# Shaping a minibinder for a molybdopterin synthase sulfur carrier subunit

The target is the sulfur carrier subunit of molybdopterin synthase from Gammaproteobacteria.

Target sequence: MKVGFTGALRSSVNGHAQVDAQAGTIRELLSGLVQRYPDLAEHVEQGIAVALDGEIYRDDWSKPIPDGSAVFLLPRIQGG

The site spans several strands, their neighboring loops and one helical residue. A 92-residue minibinder meets it with its first and third helices.

Starting binder: SDDEVEFIISAMQSLVDRLPIKDQALFDKIIKRLKKFKKVAKKKPAAFEALDLVFERIFDVIEKGKDAEQVAQKILKILNDPEFEKFLKKIQ

Predicted complex (target, then binder):
């Protein structure tokens, strides 16, 4: 699946706007991404938001990721 | 890149599609503005940074909002922000 990042998260993923990943749940996805990009760990701990096919999840990480889903990660930054 | 623009616009459209907006004209205006941003951003790489900001603002409004119609009005206001409108006109 493709996983997108906003500009605030891109510095943690080597400047990529999107990457390819495979995971069955949100928890599995976030764990795998943190292994590939350790700098994401802080954002995950701060309450990263996961937009899964237009629905927003922050705490329900057991949620399965359907095949063909579009996933976007957004930080919990409220400045401004 | 064209793939990155398509992906971020599709993500924003998916967020809007999940809103239970009853006013079809309001929904249509939002979708038309997103499609205009997509066309402009594909022609001008500099416009991609504006899409990033637009997405973060739209996401914040959707996450914090309770009423779909109020959220939709705020999204349209973001999409019609004079800074973005001015930028879009320059890229024609």
């Amino acid at each position: 699946m493709k996983v997108g990042f906003t500009g605030a998260l891109r510095s943690s993923v080597n400047g990529h706007a999107q990457v390819d990943a495979q995971a069955g749940t949100i928890r599995e996805l976030l764990s795998g991404l943190v292994q590939r990009y350790p700098d994401l760990a802080e954002h995950v701990e701060q309450g990263i938001a996961v937009a899964l096919d237009g629905e927003i999840y922050r705490d329900d990480w057991s949620k399965p990721i359907p095949d063909g889903s579009a996933v976007f990660l957004l930080p919990r930054i409220q400045g401004g | 890149s064209d793939d990155e623009v398509e992906f971020i616009i599709s993500a924003m459209q998916s967020l809007v599609d999940r809103l239970p907006i009853k006013d079809q004209a309001l929904f249509d205006k939002i979708i038309k503005r997103l499609k205009k941003f997509k066309k402009v951003a594909k022609k001008k790489p500099a416009a991609f940074e504006a899409l990033d900001l637009v997405f973060e603002r739209i996401f914040d409004v959707i996450e914090k909002g309770k009423d779909a119609e109020q959220v939709a009005q705020k999204i349209l206001k973001i999409l019609n922000d004079p800074e973005f409108e001015k930028f879009l006109k320059k890229i024609q």

Everything said here about structures and binding comes from computed predictions rather than measurements. Each design adds substitutions to the working design, the best binder so far, and is compared with it.

## 1. How does p.Phe7Glu + p.Phe55Tyr + p.Phe59Lys affect the binder?

The predicted effect is strongly negative. Binder Phe7 and Phe55 both lie against target Phe72, while Phe59 covers target Ala49, Ile56 and Leu74. With the substitutions, no reliable complex emerges. Two charges and a hydroxyl probably suit this largely nonpolar surface poorly, though their effects cannot be separated. The starting binder remains the working design.

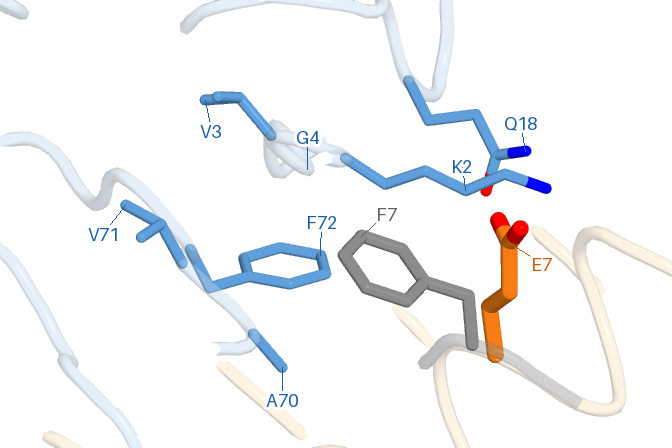
The p.Phe7Glu substitution, overlaid on the earlier pose near target Lys2, Gln18 and Phe72, with the old side chain gray, the new one orange and target residues blue. Each close-up shows one of several predicted models, with close polar atoms joined by dashes; the discussion ignores those that don't recur across predictions.

## 2. What follows from p.Asp3Thr + p.Phe55Leu?

A large predicted loss follows, and both are dropped. Binder Asp3 only grazes target Gln18, whereas Phe55 rests on target Thr6, Phe72 and Leu74. The new binding position is uncertain. Losing the well-packed ring is the likelier cause, but neither substitution is tested alone.

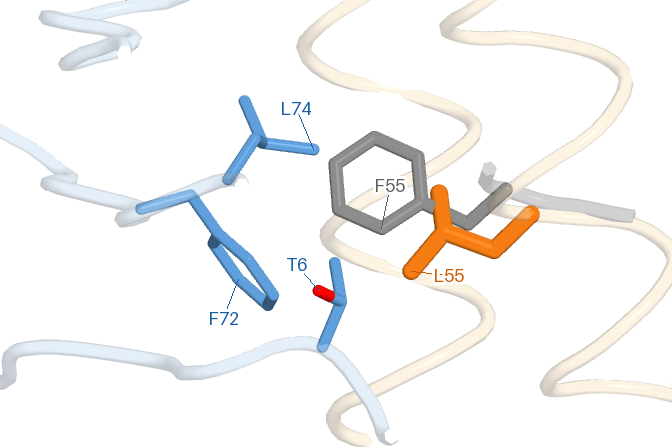
The p.Phe55Leu substitution beside target Thr6, Phe72 and Leu74.

## 3. What does p.Asp52Gly do?

It is predicted to be tolerated, without displacing the working design. Binder Asp52, in helix 3, packs against target Thr6, hydrogen-bonds to the Gly7 backbone and forms a salt bridge with Arg10. Glycine only brushes Thr6, and binder Phe7 and Phe55 also lose some packing. Perhaps the polar bonds barely repay the cost of taking aspartate out of water.

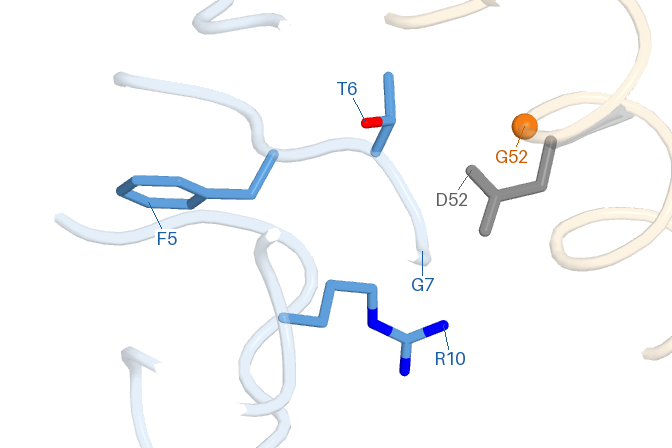
The p.Asp52Gly substitution near target Thr6, Gly7 and Arg10.

## 4. How does p.Glu4Thr + p.Phe55Trp compare?

This design is less likely to bind, by the model, and is set aside. Binder Glu4 lies against target Ala17 and Gln18, and the variant has no dependable placement. Tryptophan may be too bulky beside target Phe72 and Leu74, or threonine, a poorer helix former, may unsettle helix 1.

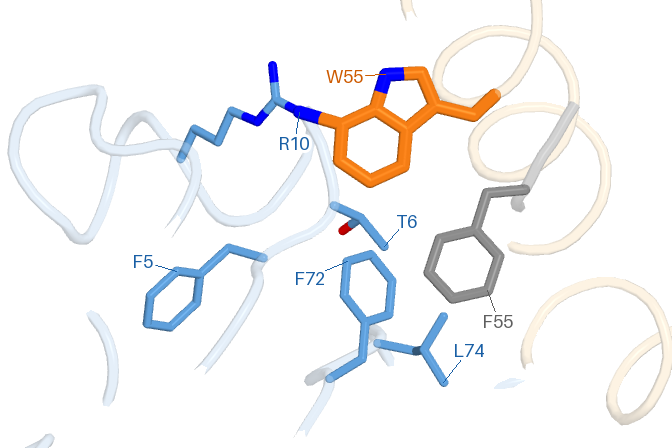
The p.Phe55Trp substitution among target Thr6, Phe72 and Leu74.

## 5. Where does p.Phe55Leu + p.Glu63Trp lead?

It leads to a predicted loss, so neither is kept. The pair removes the binder's ring at 55 and the salt bridge from its Glu63 to target Arg58, leaving the complex poorly defined. Leu55 now appears in two unfavorable designs, which casts suspicion on it without isolating it.

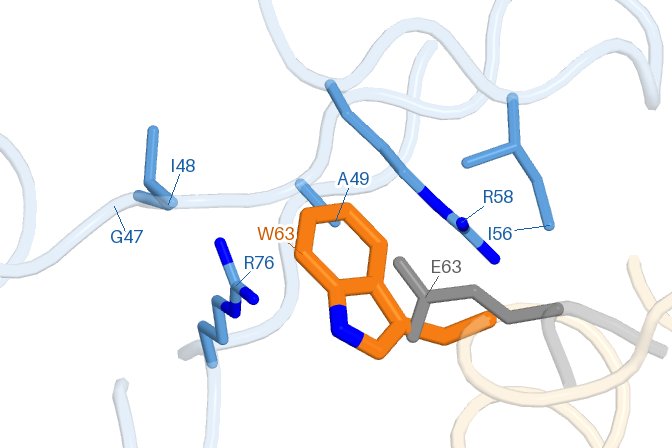
The p.Glu63Trp substitution near target Ala49, Ile56 and Arg58.

## 6. What is the effect of p.Glu4Lys + p.Phe48Trp + p.Glu63Ile?

The combination is predicted to be very damaging and is discarded. Binder Phe48 sits against target Arg10 and Ala17, where a larger ring might not fit. The design also reverses the charge at 4 and removes the acid facing target Arg58. With no trustworthy complex to inspect, the cause stays open.

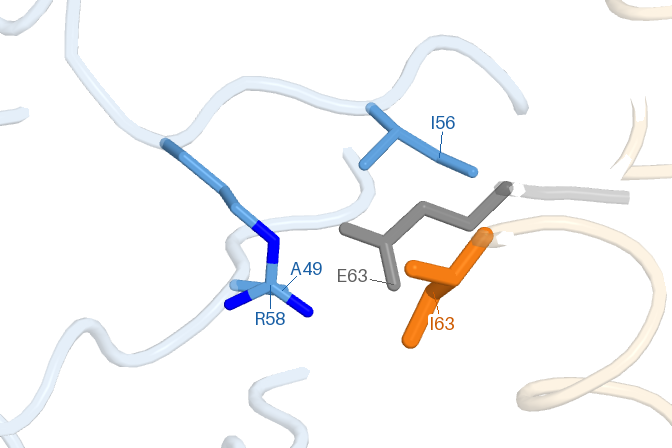
The p.Glu63Ile substitution, overlaid on the earlier pose near target Ala49, Ile56 and Arg58.

## 7. How does the binder respond to p.Arg57Tyr?

It is predicted to bind much more weakly, so arginine stays. Binder Arg57, in helix 3, has no consistent contact with the target, yet the tyrosine variant finds no convincing placement. The contacts do not explain this; an effect on the binder's own structure is one possibility.

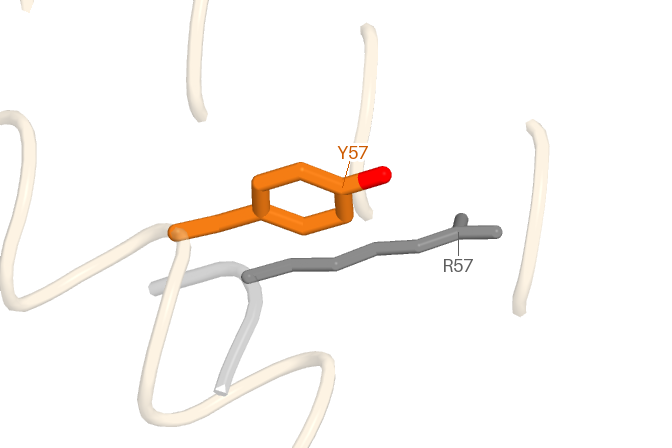
The p.Arg57Tyr substitution, with no target residue near enough to draw.

## 8. What comes of p.Ala11Val + p.Glu63Gln?

The predicted effect is negative, and the working design is unchanged. Binder Ala11 touches target Phe72, and Glu63 pairs with target Arg58. Branched valine may sit awkwardly in the helix, while glutamine cannot form a salt bridge. The resulting complex is too uncertain to distinguish these explanations.

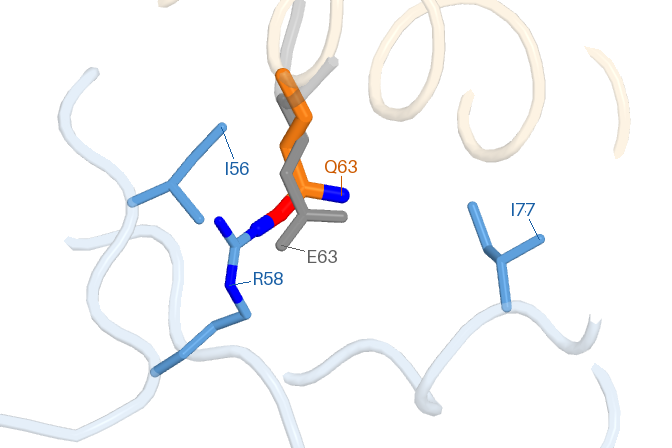
The p.Glu63Gln substitution beside target Ile56, Arg58 and Ile77.

## 9. What happens with p.Phe48Tyr + p.Asp52Gly?

The result is a large predicted gain, and this becomes the working design. Binder Tyr48 keeps the packing against target Arg10 and Ala17 and adds hydrogen bonds to the backbone of Phe5 and Ala17. Gly52 again gives up the aspartate's bonds. Elsewhere, binder Glu56 gains contact with target Pro75, while Phe7 loses some packing.

Since p.Asp52Gly alone is neutral, tyrosine probably drives the gain, its hydroxyl anchoring an already packed ring. Whether it needs the space left by glycine is untested.

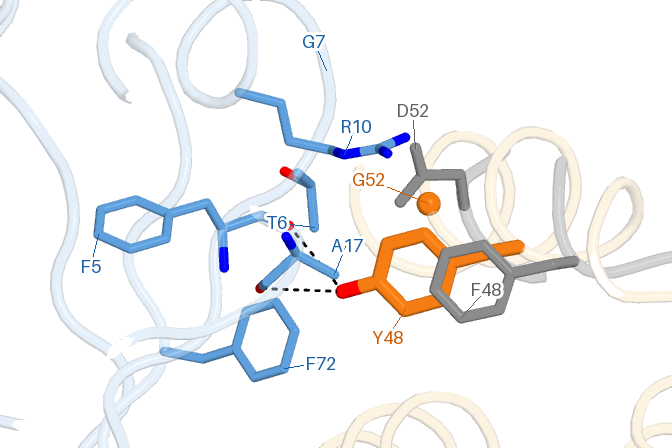
The p.Phe48Tyr + p.Asp52Gly substitutions near target Phe5, Thr6, Arg10 and Ala17.

## 10. What difference does p.Phe59Val make?

It is predicted to be advantageous and is carried forward. In the working design, binder Phe59 reaches target Ala49, Ile56, Leu74 and Ile77; valine touches just Ile56 and Leu74. Extra contacts need not mean a better fit. A compact nonpolar group may let helix 3 settle more comfortably on this patch.

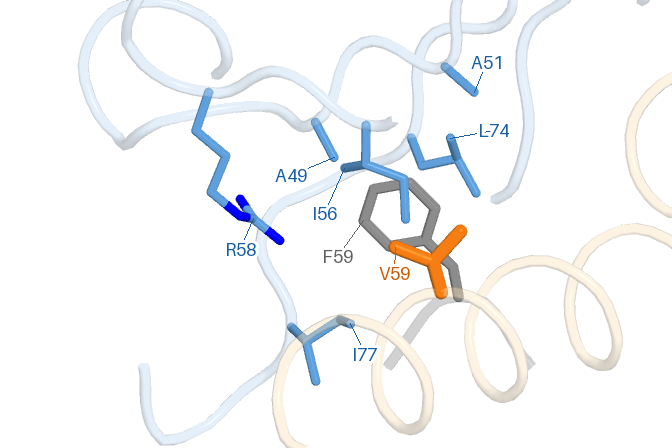
The p.Phe59Val substitution among target Ala49, Ile56, Leu74 and Ile77.

## 11. How does p.Ala11Asn fare?

Predicted binding is essentially unchanged, and alanine stays for now. Binder Asn11 lies against target Phe72 just as alanine does, with no new hydrogen bond to the target. The position apparently has room for a modest polar side chain.

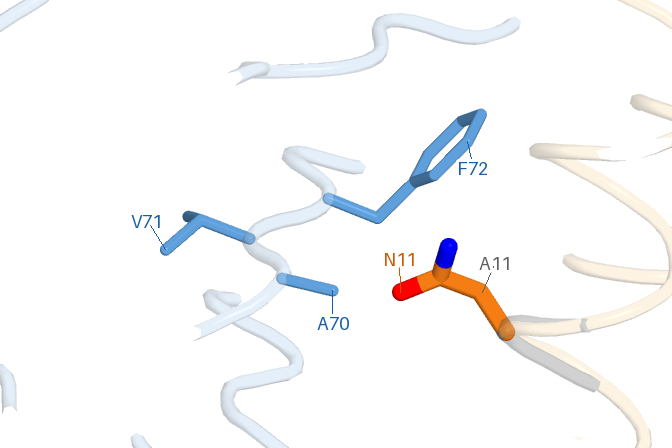
The p.Ala11Asn substitution beside target Ala70, Val71 and Phe72.

## 12. What does p.Ala11Met + p.Leu15Asn + p.Arg18His bring?

It brings a large predicted loss and is not retained. Binder Leu15 covers target Gly54, Glu55 and Ile56, and Arg18 forms a salt bridge with Glu55. No credible complex results. Asparagine removes a nonpolar surface, histidine is shorter and mostly uncharged, and methionine may crowd target Phe72; any could contribute.

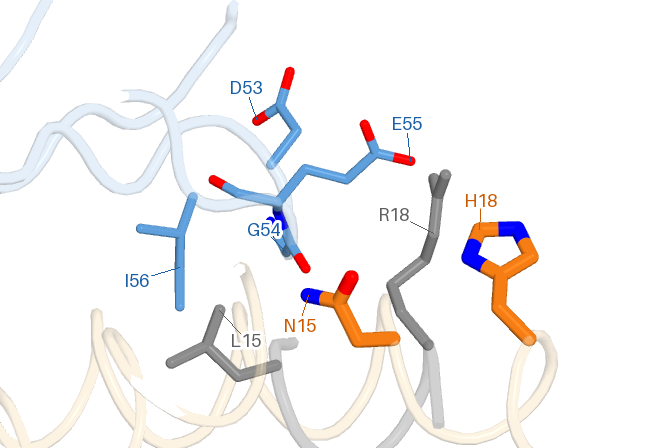
The p.Leu15Asn and p.Arg18His substitutions, overlaid on the earlier pose near target Gly54, Glu55 and Ile56.

## 13. How is binding affected by p.Glu4Asp + p.Phe55Arg?

By the model, this design is far less likely to bind, and it is dropped. Aspartate shortens the binder side chain beside target Ala17 and Gln18, while arginine brings a charge to target Phe72 and Leu74. The placement becomes unreliable. Burying that charge seems the greater problem, although the two are not separated.

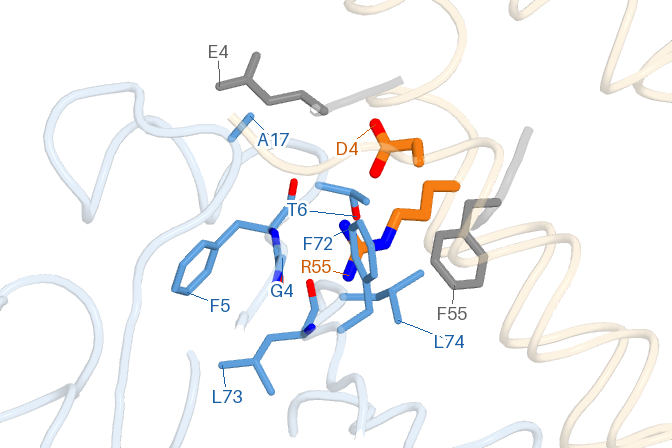
The p.Glu4Asp + p.Phe55Arg substitutions, overlaid on the earlier pose near target Ala17, Phe72 and Leu74.

## 14. What results from p.Phe7Gln + p.Arg18Thr?

The pair is predicted to be severely damaging, so the working design stands. Binder Phe7 spreads across target Lys2, Gly4, Gln18, Ala70 and Phe72, a surface that glutamine would probably cover poorly. Threonine cannot replace the salt bridge to target Glu55. No clear binding position remains, and either substitution could be responsible.

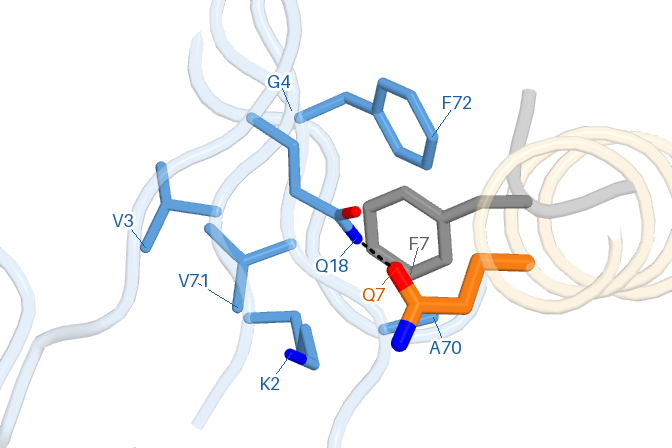
The p.Phe7Gln substitution near target Lys2, Gly4, Gln18 and Phe72.

## 15. What is the outcome of p.Ala11Asn + p.Leu15Val + p.Glu63Ile?

This design is predicted to bind more tightly, and all three enter the working design. Binder Asn11 stays on target Phe72. Val15 keeps target Gly54 and Ile56 but no longer reaches Glu55. Ile63 preserves packing against target Ile56 and Arg58 without the salt bridge, and binder Arg18 gains a hydrogen bond to the target's Asp53 backbone.

Asn11 alone is neutral, which points toward the other two or the combination. Branched nonpolar side chains may fit well around target Ile56. Ile63 also appears in design 6, whose different partners and background may account for that predicted loss.

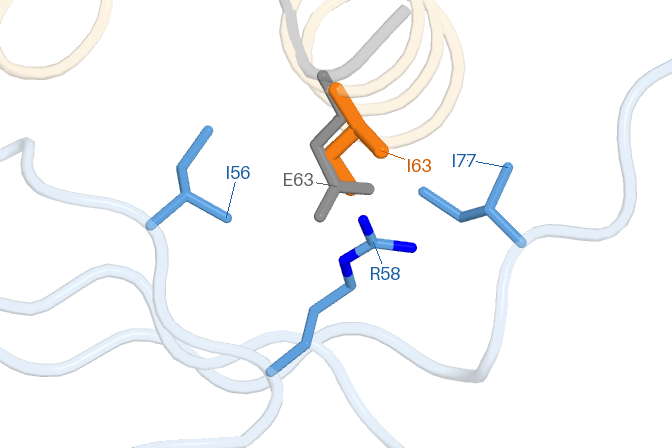
The p.Glu63Ile substitution beside target Ile56, Arg58 and Ile77.

## 16. What does p.Glu56Phe change?

The predicted effect is sharply negative, and glutamate is retained. Binder Glu56 hydrogen-bonds to target Thr6 and the Gly7 backbone while packing against Thr6 and Pro75. Phenylalanine's ring cannot make those bonds, and the complex becomes uncertain. This lone substitution suggests that the target's loop needs a polar partner here, though added bulk may also matter.

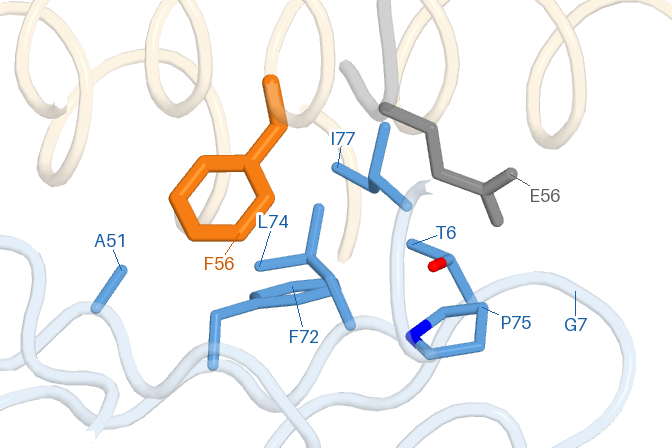
The p.Glu56Phe substitution, overlaid on the earlier pose near target Thr6, Gly7 and Pro75.

## 17. Where does p.Glu49Asp leave the binder?

The predicted effect is neutral, so the working design keeps Glu49. Either acid at this helix 3 position forms a salt bridge with target Arg10. The flexible arginine can probably accommodate the shorter side chain.

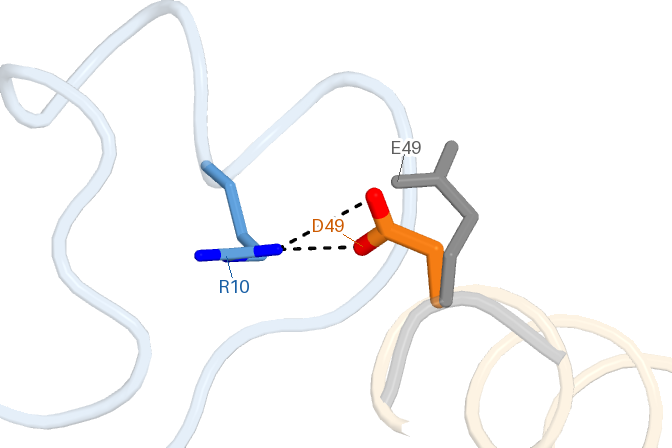
The p.Glu49Asp substitution facing target Arg10.

## 18. What follows from p.Ser14Ala?

It is predicted to be tolerated, with no gain to carry forward. At binder position 14, serine and alanine both only skim target Asp53 and Gly54. The hydroxyl seems to contribute little at this edge.

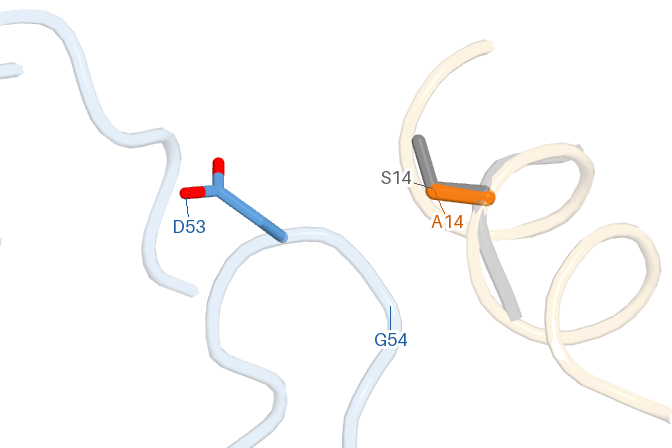
The p.Ser14Ala substitution near target Asp53 and Gly54.

## What this target wants from a binder

Design 15 is the best overall, with a confidently modelled interface and a large predicted gain over the start. It carries p.Ala11Asn + p.Leu15Val + p.Phe48Tyr + p.Asp52Gly + p.Phe59Val + p.Glu63Ile.

Final binder: SDDEVEFIISNMQSVVDRLPIKDQALFDKIIKRLKKFKKVAKKKPAAYEALGLVFERIVDVIIKGKDAEQVAQKILKILNDPEFEKFLKKIQ

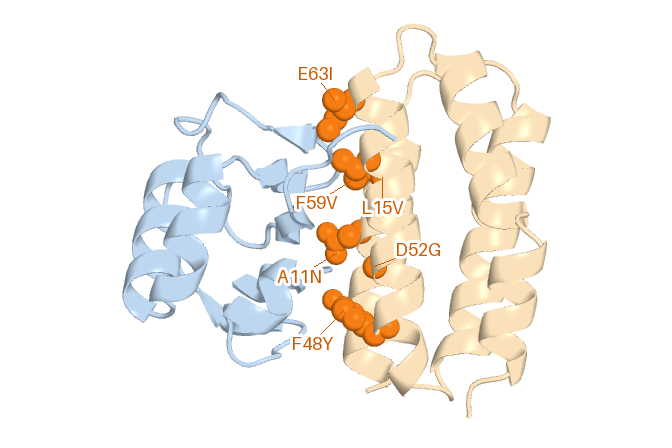
The whole final complex, with the target pale blue, the binder pale orange and side chains that differ from the start as orange spheres.

The predictions favor a nonpolar center. Binder Phe7, Ile8 and Phe55 gather around target Phe72, and every design replacing either phenylalanine is a predicted loss, though always with other substitutions present. Around target Ile56, they favor branched aliphatic side chains: Val15, Val59 and Ile63. Of these, only Val59 is supported by a substitution made alone.

Beside this center, the predictions favor well-placed polar groups. Binder Tyr48 bonds to the target backbone at Phe5 and Ala17, and Glu56 to Thr6 and Gly7. Arg18 pairs with target Glu55, and either acid at 49 pairs with target Arg10. The original salt bridges from binder positions 52 and 63 appear dispensable, while 11 accepts alanine or asparagine and 14 accepts serine or alanine.

The predictions argue most directly against phenylalanine at binder position 56 and, for unclear reasons, tyrosine at 57. More tentatively, they discourage charges at 7, 55 and 59, and shortening Arg18.